Nanobody mutations against a bacterial DUF4258 domain-containing protein

Target sequence: MSGPLVRIKRLILAGRYRFTDKATVERESDSLSEKDVLESIMNAQRIYKTINSTSPQKKTRREKLYVILSFNYDDILVYTKGKIDQEPDGSDTFYVLVSSKRSVYDKELRK

Starting nanobody: EVQLVESGGGLVQPGGSLRLSCAASGFTISSYPMSWVRQAPGKGLEWIGEIFRDGFTVYNPSLKSLVTISRDNSKNTLYLQMNSLRAEDTATYYCTANNDDDDDDDGLPKYWGQGTTVTVSS

Structure prediction before any mutation:
């Protein structure tokens, strides 16, 4: 049985991902391309934090939100938060990025 | 209550080494990722690295050759070993932890120590 990071990476490689409007606005405000963000996830070796969702978009039960803090291939430190959507039978469908931005620790914030 | 207390800071000469300690109380340090962060005078925060629940470590690429993060779970204590210190390593050093909660903290750790100051000077 694969862990959540492996499942997330599989969904990304299959093109089964999307950015919410909030994640898109955050990402664009930090001048990050989708590639910059996805690279940080593919480069991640661990999930930083797993939290229970209290989002209004949650439809049935509490869902897990996966926080990843990871460098992309250009050494930009990227923060993402996302959830794995599933069919009722438990099969994974999409990885949904609900947040994507430069980490507060990114070197641009160290001035 | 959760507390993090850093120690081991002080004055050290260039090229020297120093080990910082972070004693944690109110939670088990192996239950959540913990980080070291520093702030040089007049500068923003700089992430040094992180130790995950399973003991895996990740470092800021610019510092990777100079630092080592470790922990002693029996003492509930996190360590930062620093080598080949230079004047630019002068900073206040913080340990941080991010306890489980149900909401987003925008990537900022929830818990911070008060910091320990390292001065690298001749």
């Amino acid at each position: 049985m694969s862990g959540p990071l492996v499942r997330i990476k599989r969904l990304i490689l299959a093109g089964r991902y999307r950015f919410t409007d909030k994640a898109t606005v955050e990402r664009e405000s930090d001048s990050l391309s989708e590639k910059d963000v996805l690279e940080s996830i593919m480069n991640a070796q661990r999930i930083y934090k797993t939290i229970n969702s209290t989002s209004p978009q949650k439809k049935t039960r509490r869902e897990k939100l996966y926080v990843i803090l990871s460098f992309n291939y250009d050494d930009i430190l990227v923060y993402t938060k996302g959830k794995i959507d599933q069919e009722p039978d438990g099969s994974d469908t999409f990885y949904v990025l609900v947040s994507s931005k430069r980490s507060v620790y990114d070197k641009e914030l160290r001035k | 209550e959760v507390q993090l207390v850093e120690s081991g800071g002080g004055l050290v000469q260039p090229g020297g080494s120093l080990r910082l300690s972070c004693a944690a109380s109110g939670f088990t340090i192996s239950s959540y990722p913990m980080s070291w962060v520093r702030q040089a005078p007049g500068k923003g925060l700089e992430w040094i690295g992180e130790i995950f629940r399973d003991g895996f470590t990740v470092y800021n690429p610019s510092l990777k050759s100079l630092v080592t993060i470790s922990r002693d779970n029996s003492k509930n204590t996190l360590y930062l070993q620093m080598n080949s210190l230079r004047a630019e390593d002068t900073a206040t050093y913080y340990c941080t932890a991010n306890n489980d909660d149900d909401d987003d903290d925008d990537g900022l750790p929830k818990y911070w120590g008060q910091g320990t100051t390292v001065t690298v000077s001749s």

The target site spans a loop (Gln45, Arg46), strands (including Tyr48, Lys49, Thr50, Phe71, Tyr79 and Lys101) and a helix (Val104, Tyr105). Numbering is sequential along each chain, not by an antibody scheme. All structures and outcomes here are computational predictions, and none comes from an assay. Each round mutates the running best nanobody, initially the starting design, and is compared with it.

1. Q: What happens to binding with Tyr59→Lys, Asp106→Thr and Gly107→Arg? Tyr59 has no stable contact, Asp106 salt-bridges target Lys101, and Gly107 grazes target Tyr48, Tyr79 and Tyr105. A: It likely goes down, so the starting design stays. No reliable pose emerges; making CDR3 less acidic may suit the nearby target lysine poorly.

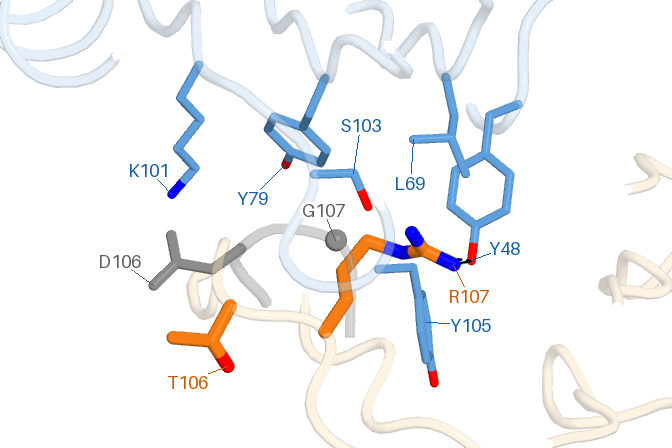
Gly107→Arg and Asp106→Thr, with old side chains gray, new ones orange, and target residues including Tyr48 and Lys101 blue. The close-ups each come from a single predicted structure, whose polar contacts are dashed; the discussion ignores those that don't recur across predictions.

2. Q: Is the interaction likely to be reinforced by Asp100→Leu and Leu108→Val in CDR3? Asp100 brushes target Thr50, and Leu108 rests against target Val104. A: No, it is likely left about as is, and neither is kept. Leu100 finds no lasting partner, and binder Asp101 and Asp104 each lose a polar contact. Val108 still meets Val104, suggesting a smaller hydrophobic residue suffices.

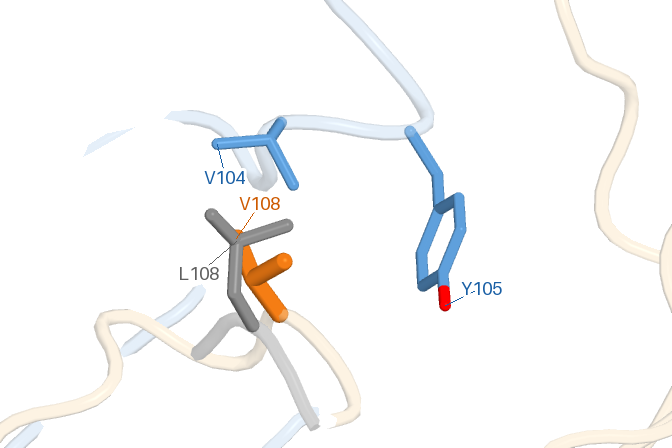
Leu108→Val with target Val104 and Tyr105.

3. Q: By your best estimate, do Val58→Thr, Asp105→Val and Leu108→Val strengthen, weaken or preserve binding? Val58 in CDR2 skims target Gln45, Asp105 has no regular partner, and Leu108 meets target Val104. A: They strengthen it, by this estimate, and all carry forward. Of these, only Val108 holds a steady contact, still with Val104. Binder Asp104 settles against target Lys49 and Tyr79 but loses its bridge to Lys81. The contacts do not clearly explain the gain.

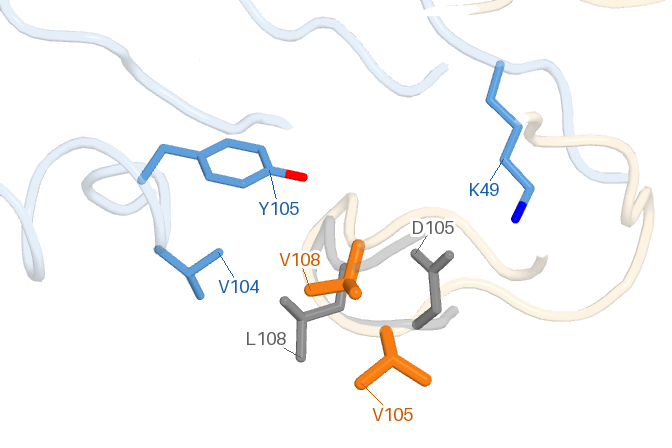
Leu108→Val and Asp105→Val with target Lys49, Val104 and Tyr105.

4. Q: Is the predicted effect of Pro33→Ala and Asn98→Thr on affinity positive, negative or null? Pro33 in CDR1 grazes target Tyr48, which Asn98 in CDR3 touches and hydrogen-bonds. A: Positive, as modelled, and both are kept. Ala33 still grazes Tyr48, while Thr98 lies against it and hydrogen-bonds target Lys49. Binder Asp100 gains a hydrogen bond to the target Thr50 backbone, and Asp104 regains its bridge, so CDR3 may be better seated.

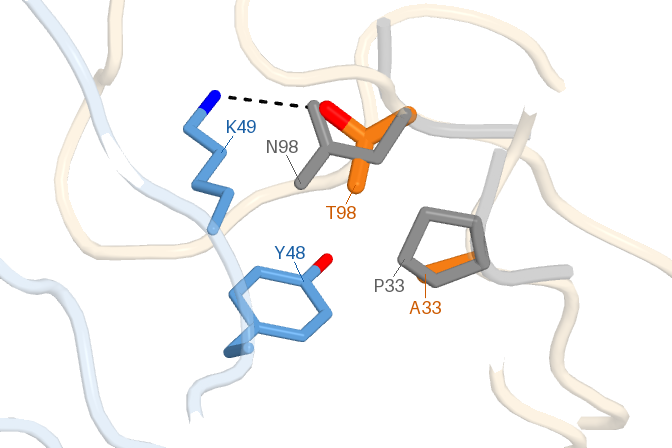
Asn98→Thr and Pro33→Ala with target Tyr48 and Lys49.

5. Q: What happens to binding with Thr98→Ser and Gly107→Tyr? Thr98 engages target Tyr48 and Lys49, and Gly107 hydrogen-bonds Tyr48 through its backbone. A: It likely goes down sharply, and both are dropped. The binder cannot be placed with confidence; a ring may not fit where glycine sits.

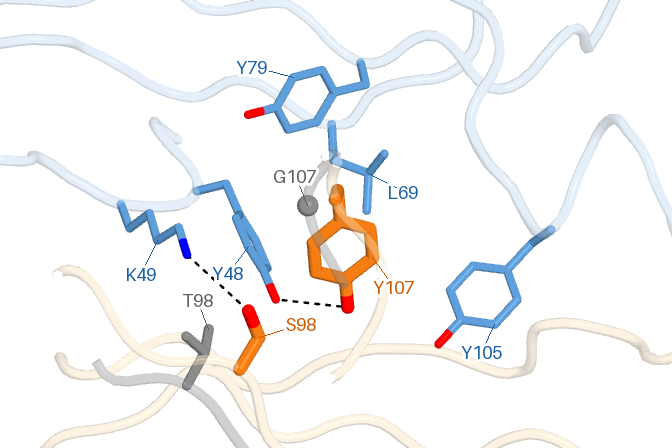
Gly107→Tyr and Thr98→Ser with target Tyr48, Lys49 and Tyr79.

6. Q: Is the interaction likely to be reinforced by Glu50→Asp and Asp54→Asn in CDR2? Glu50 leans on target Tyr48, and Asp54 salt-bridges target Arg46. A: No, it is likely badly undermined, and the running best stands. The pose is uncertain, but shorter reach and a lost charge pair are plausible causes.

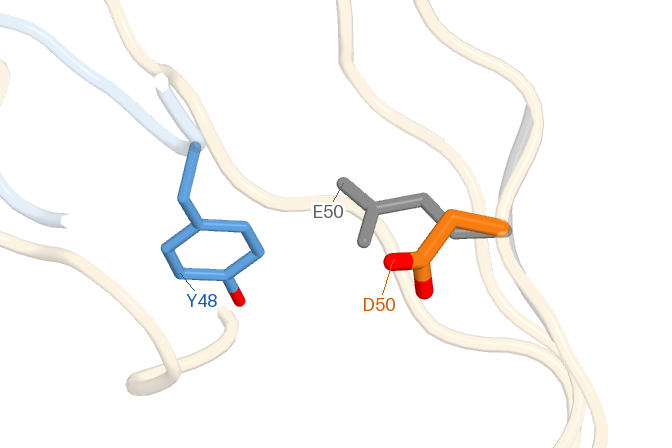
Glu50→Asp with target Tyr48, overlaid on the earlier pose.

7. Q: Would you estimate that Arg53→Pro and Thr98→Arg strengthen, weaken or preserve binding? Arg53 in CDR2 lacks a stable contact, while Thr98 engages target Tyr48 and Lys49. A: They strengthen it, by this estimate, and both join the running best. Pro53 also lacks a partner. Arg98 lies along Tyr48, hydrogen-bonding its backbone and side chain, and binder Asp102 replaces Asp103 in a backbone bond to Lys49. Arginine's reach and multiple donors may help, though proline could contribute by stiffening CDR2.

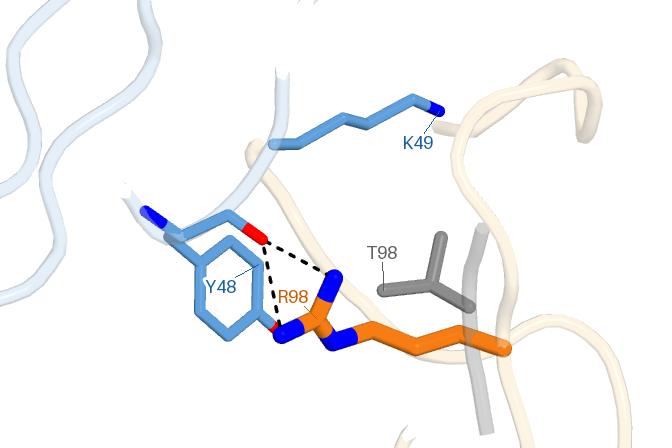
Thr98→Arg with target Tyr48 and Lys49.

8. Q: What happens to binding with Phe52→Val, Phe56→Trp and Asp102→Lys? Both CDR2 phenylalanines press on target Arg46, Phe56 also meets target Gln45, and Asp102's backbone bonds to target Lys49. A: It likely falls steeply, and none is kept. The binder shifts: Val52 meets target Tyr48, Trp56 retains only Arg46, and Lys102 has no steady partner. Binder Arg98 loses its bond to the Tyr48 backbone, suggesting a poorer alignment.

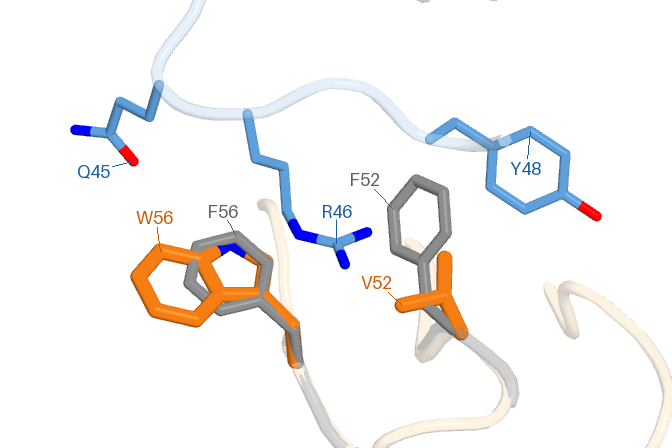
Phe52→Val and Phe56→Trp with target Gln45, Arg46 and Tyr48, the old binder overlaid on the new pose.

9. Q: Are Phe56→Pro and Arg98→Phe likely to reinforce the interaction? Phe56 covers target Gln45 and Arg46, and Arg98 hydrogen-bonds target Tyr48. A: No, they likely undermine it severely and are discarded. No dependable pose results. Phenylalanine cannot make arginine's hydrogen bonds and proline has no aromatic face, either of which could matter.

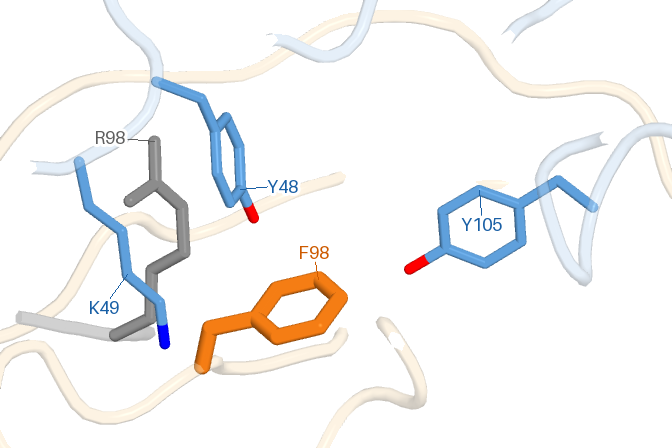
Arg98→Phe with target Tyr48, Lys49 and Tyr105.

10. Q: Is the expected effect of Asp100→Ser and Asp106→Met on affinity positive, negative or null? Asp100 touches target Lys49 and Thr50, bonding to the latter's backbone, and Asp106 salt-bridges target Lys101. A: Strongly negative, as computed, so neither stays. Ser100 only brushes its partners, while Met106 nestles among target Tyr79, Lys101 and Val104. Added packing apparently cannot repay the lost polar bonds.

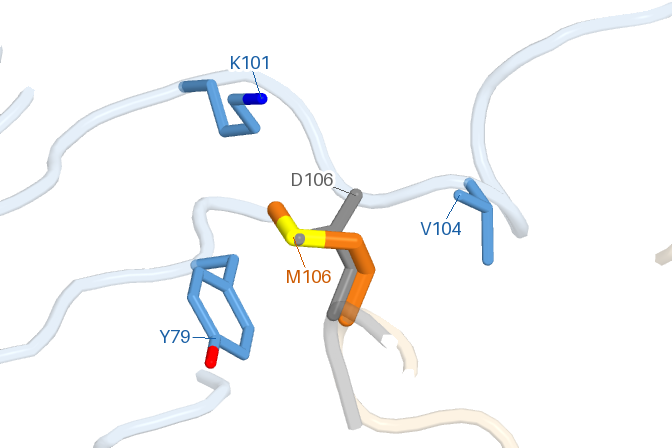
Asp106→Met with target Tyr79, Lys101 and Val104.

11. Q: By your estimate, do Asp104→Gln and Asp106→Phe strengthen, weaken or preserve binding? These aspartates salt-bridge target Lys49 and Lys101, respectively. A: They weaken it greatly, by this estimate, and are set aside. The binder's placement is unresolved, perhaps because neutral side chains cannot balance those lysines.

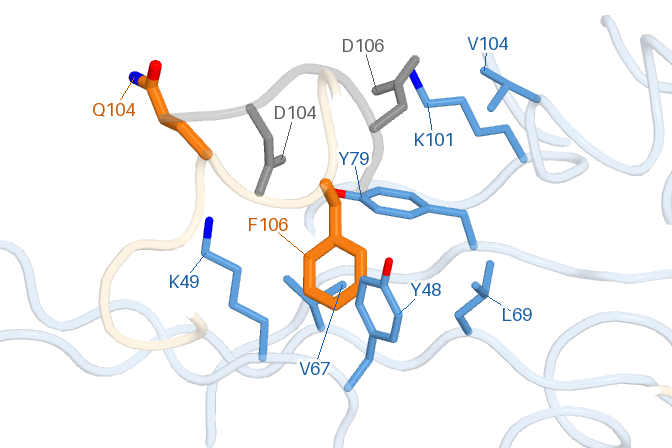
Asp106→Phe and Asp104→Gln with target Lys49 and Lys101, overlaid on the earlier pose.

12. Q: Is the modelled effect of Arg98→Asn, Asp100→Pro and Gly107→Tyr on affinity positive, negative or null? Arg98 and Gly107 hydrogen-bond target Tyr48, and Asp100 the target Thr50 backbone. A: The prediction is strongly negative, and the running best holds. No trustworthy pose appears; proline and a bulky ring may distort CDR3 while asparagine shortens its reach.

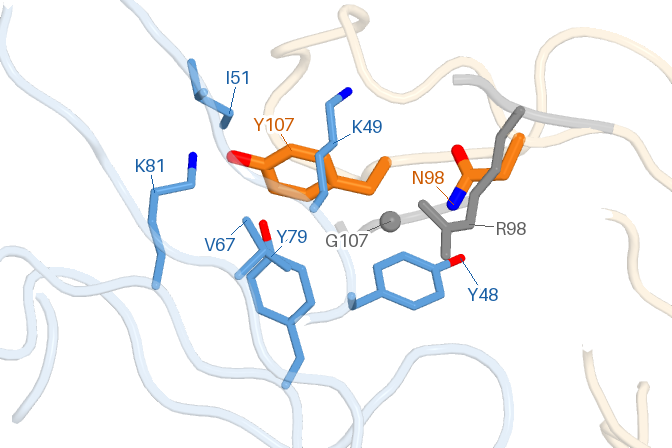
Gly107→Tyr and Arg98→Asn with target Tyr48, Lys49 and Tyr79, overlaid on the earlier pose.

13. Q: What happens to binding with Phe52→Gln, Arg98→Lys and Gly107→Asn? Phe52 rests on target Arg46, and the other two hydrogen-bond target Tyr48. A: It likely drops a long way, and none carries forward. In a shifted pose, Gln52 meets Tyr48, Asn107 meets target Tyr79, Lys98 makes only glancing contacts, and binder Asp100 releases target Thr50. Positive charge alone may not replace arginine, though the other mutations cloud that inference.

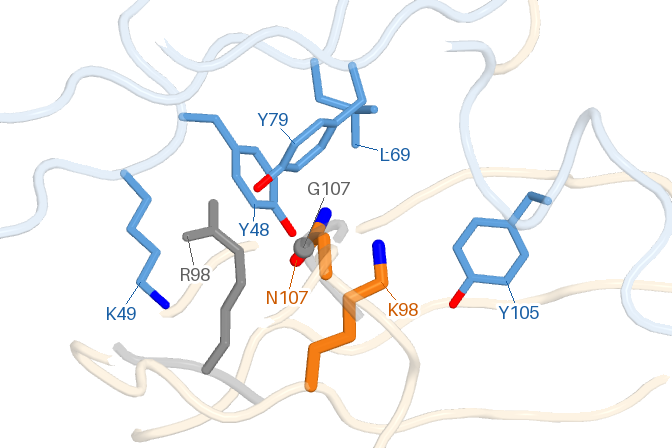
Gly107→Asn and Arg98→Lys with target Tyr48, Tyr79 and Tyr105.

14. Q: Is the interaction likely to be reinforced by Glu50→Gln, Asp100→Asn and Gly107→Arg? Glu50 and Gly107 contact target Tyr48, and Asp100 contacts target Lys49 and Thr50. A: No, it is likely heavily undermined, so all are dropped. The pose is unclear; swapping acids for amides and adding arginine probably suits this basic site poorly.

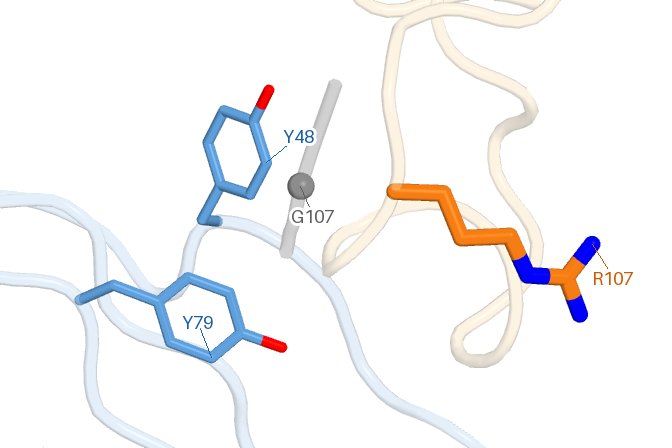
Gly107→Arg with target Tyr48 and Tyr79, overlaid on the earlier pose.

15. Q: Would you estimate that Phe52→Arg, Phe56→Asn and Val108→Tyr strengthen, weaken or preserve binding? The phenylalanines lie against target Arg46, and Val108 against target Val104. A: They weaken it markedly, by this estimate, and are not kept. No convincing arrangement emerges. Lost aromatic packing, repulsion from Arg46 or crowding by tyrosine could be responsible.

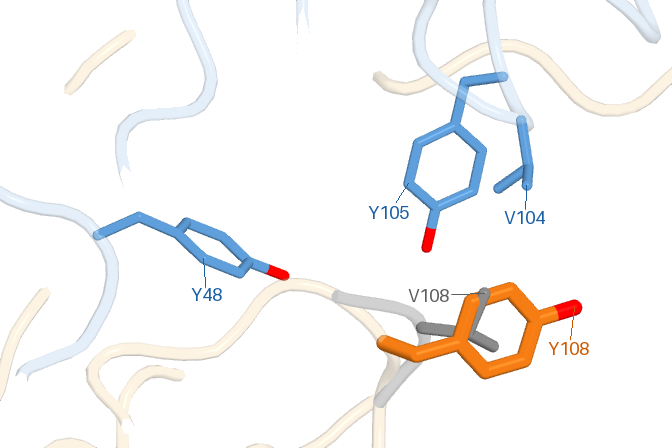
Val108→Tyr with target Tyr48, Val104 and Tyr105, overlaid on the earlier pose.

16. Q: Is the predicted effect of Phe52→Gln and Arg98→Asn on affinity positive, negative or null? Phe52 contacts target Arg46, and Arg98 hydrogen-bonds target Tyr48. A: Strongly negative, as modelled, and both are discarded. The pose is indeterminate. Since Asn98 engages Tyr48 in the starting design, losing Phe52 may matter more, but neither mutation is isolated.

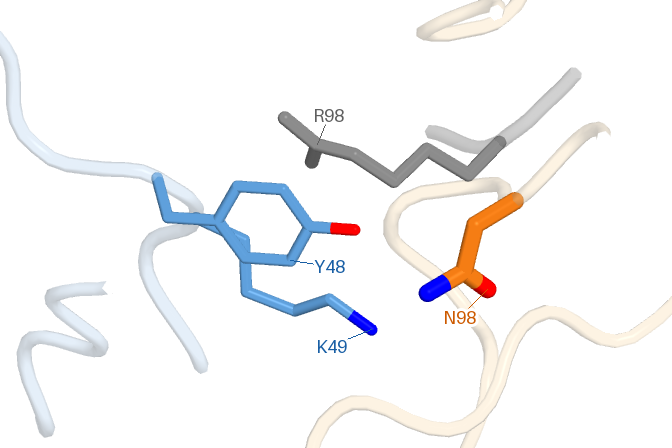
Arg98→Asn with target Tyr48 and Lys49.

The overall best comes from round 7 and is predicted to bind far better than the start, with a confidently modelled interface. It carries Pro33→Ala, Arg53→Pro, Val58→Thr, Asn98→Arg, Asp105→Val and Leu108→Val.

Final nanobody: EVQLVESGGGLVQPGGSLRLSCAASGFTISSYAMSWVRQAPGKGLEWIGEIFPDGFTTYNPSLKSLVTISRDNSKNTLYLQMNSLRAEDTATYYCTARNDDDDDVDGVPKYWGQGTTVTVSS

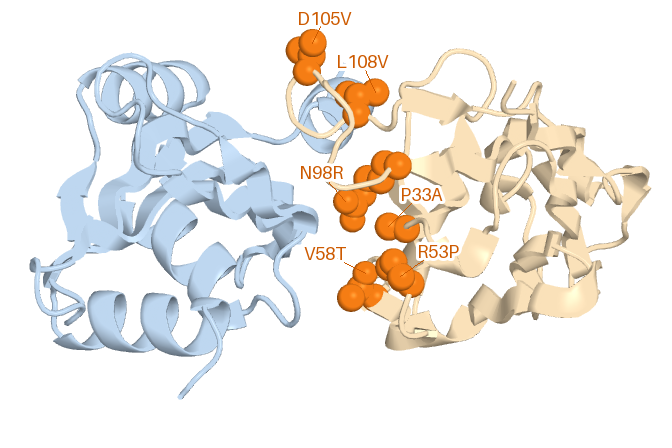
The final complex, with target pale blue, binder pale orange and side chains that differ from the start as orange spheres.

The predictions favor binder acids facing the target's basic residues: Asp54 at Arg46, Asp104 at Lys49 and Asp106 at Lys101. Around target Tyr48, they favor Glu50, a long hydrogen-bond donor in Arg98 and the minimal Gly107, with binder Asp100 holding the neighboring Thr50 backbone. They also favor aromatic Phe52 and Phe56 against target Arg46, and a modest aliphatic residue at binder position 108 against target Val104. Framework residues Val37, Leu45 and Trp47, never varied here, cover target Tyr105, and Trp47 also reaches target Phe71.

The predictions disfavor enlarging binder Gly107, replacing the CDR2 phenylalanines or Arg98, and neutralizing the salt-bridging aspartates. Because every round combines mutations, these preferences are inferred from recurring patterns.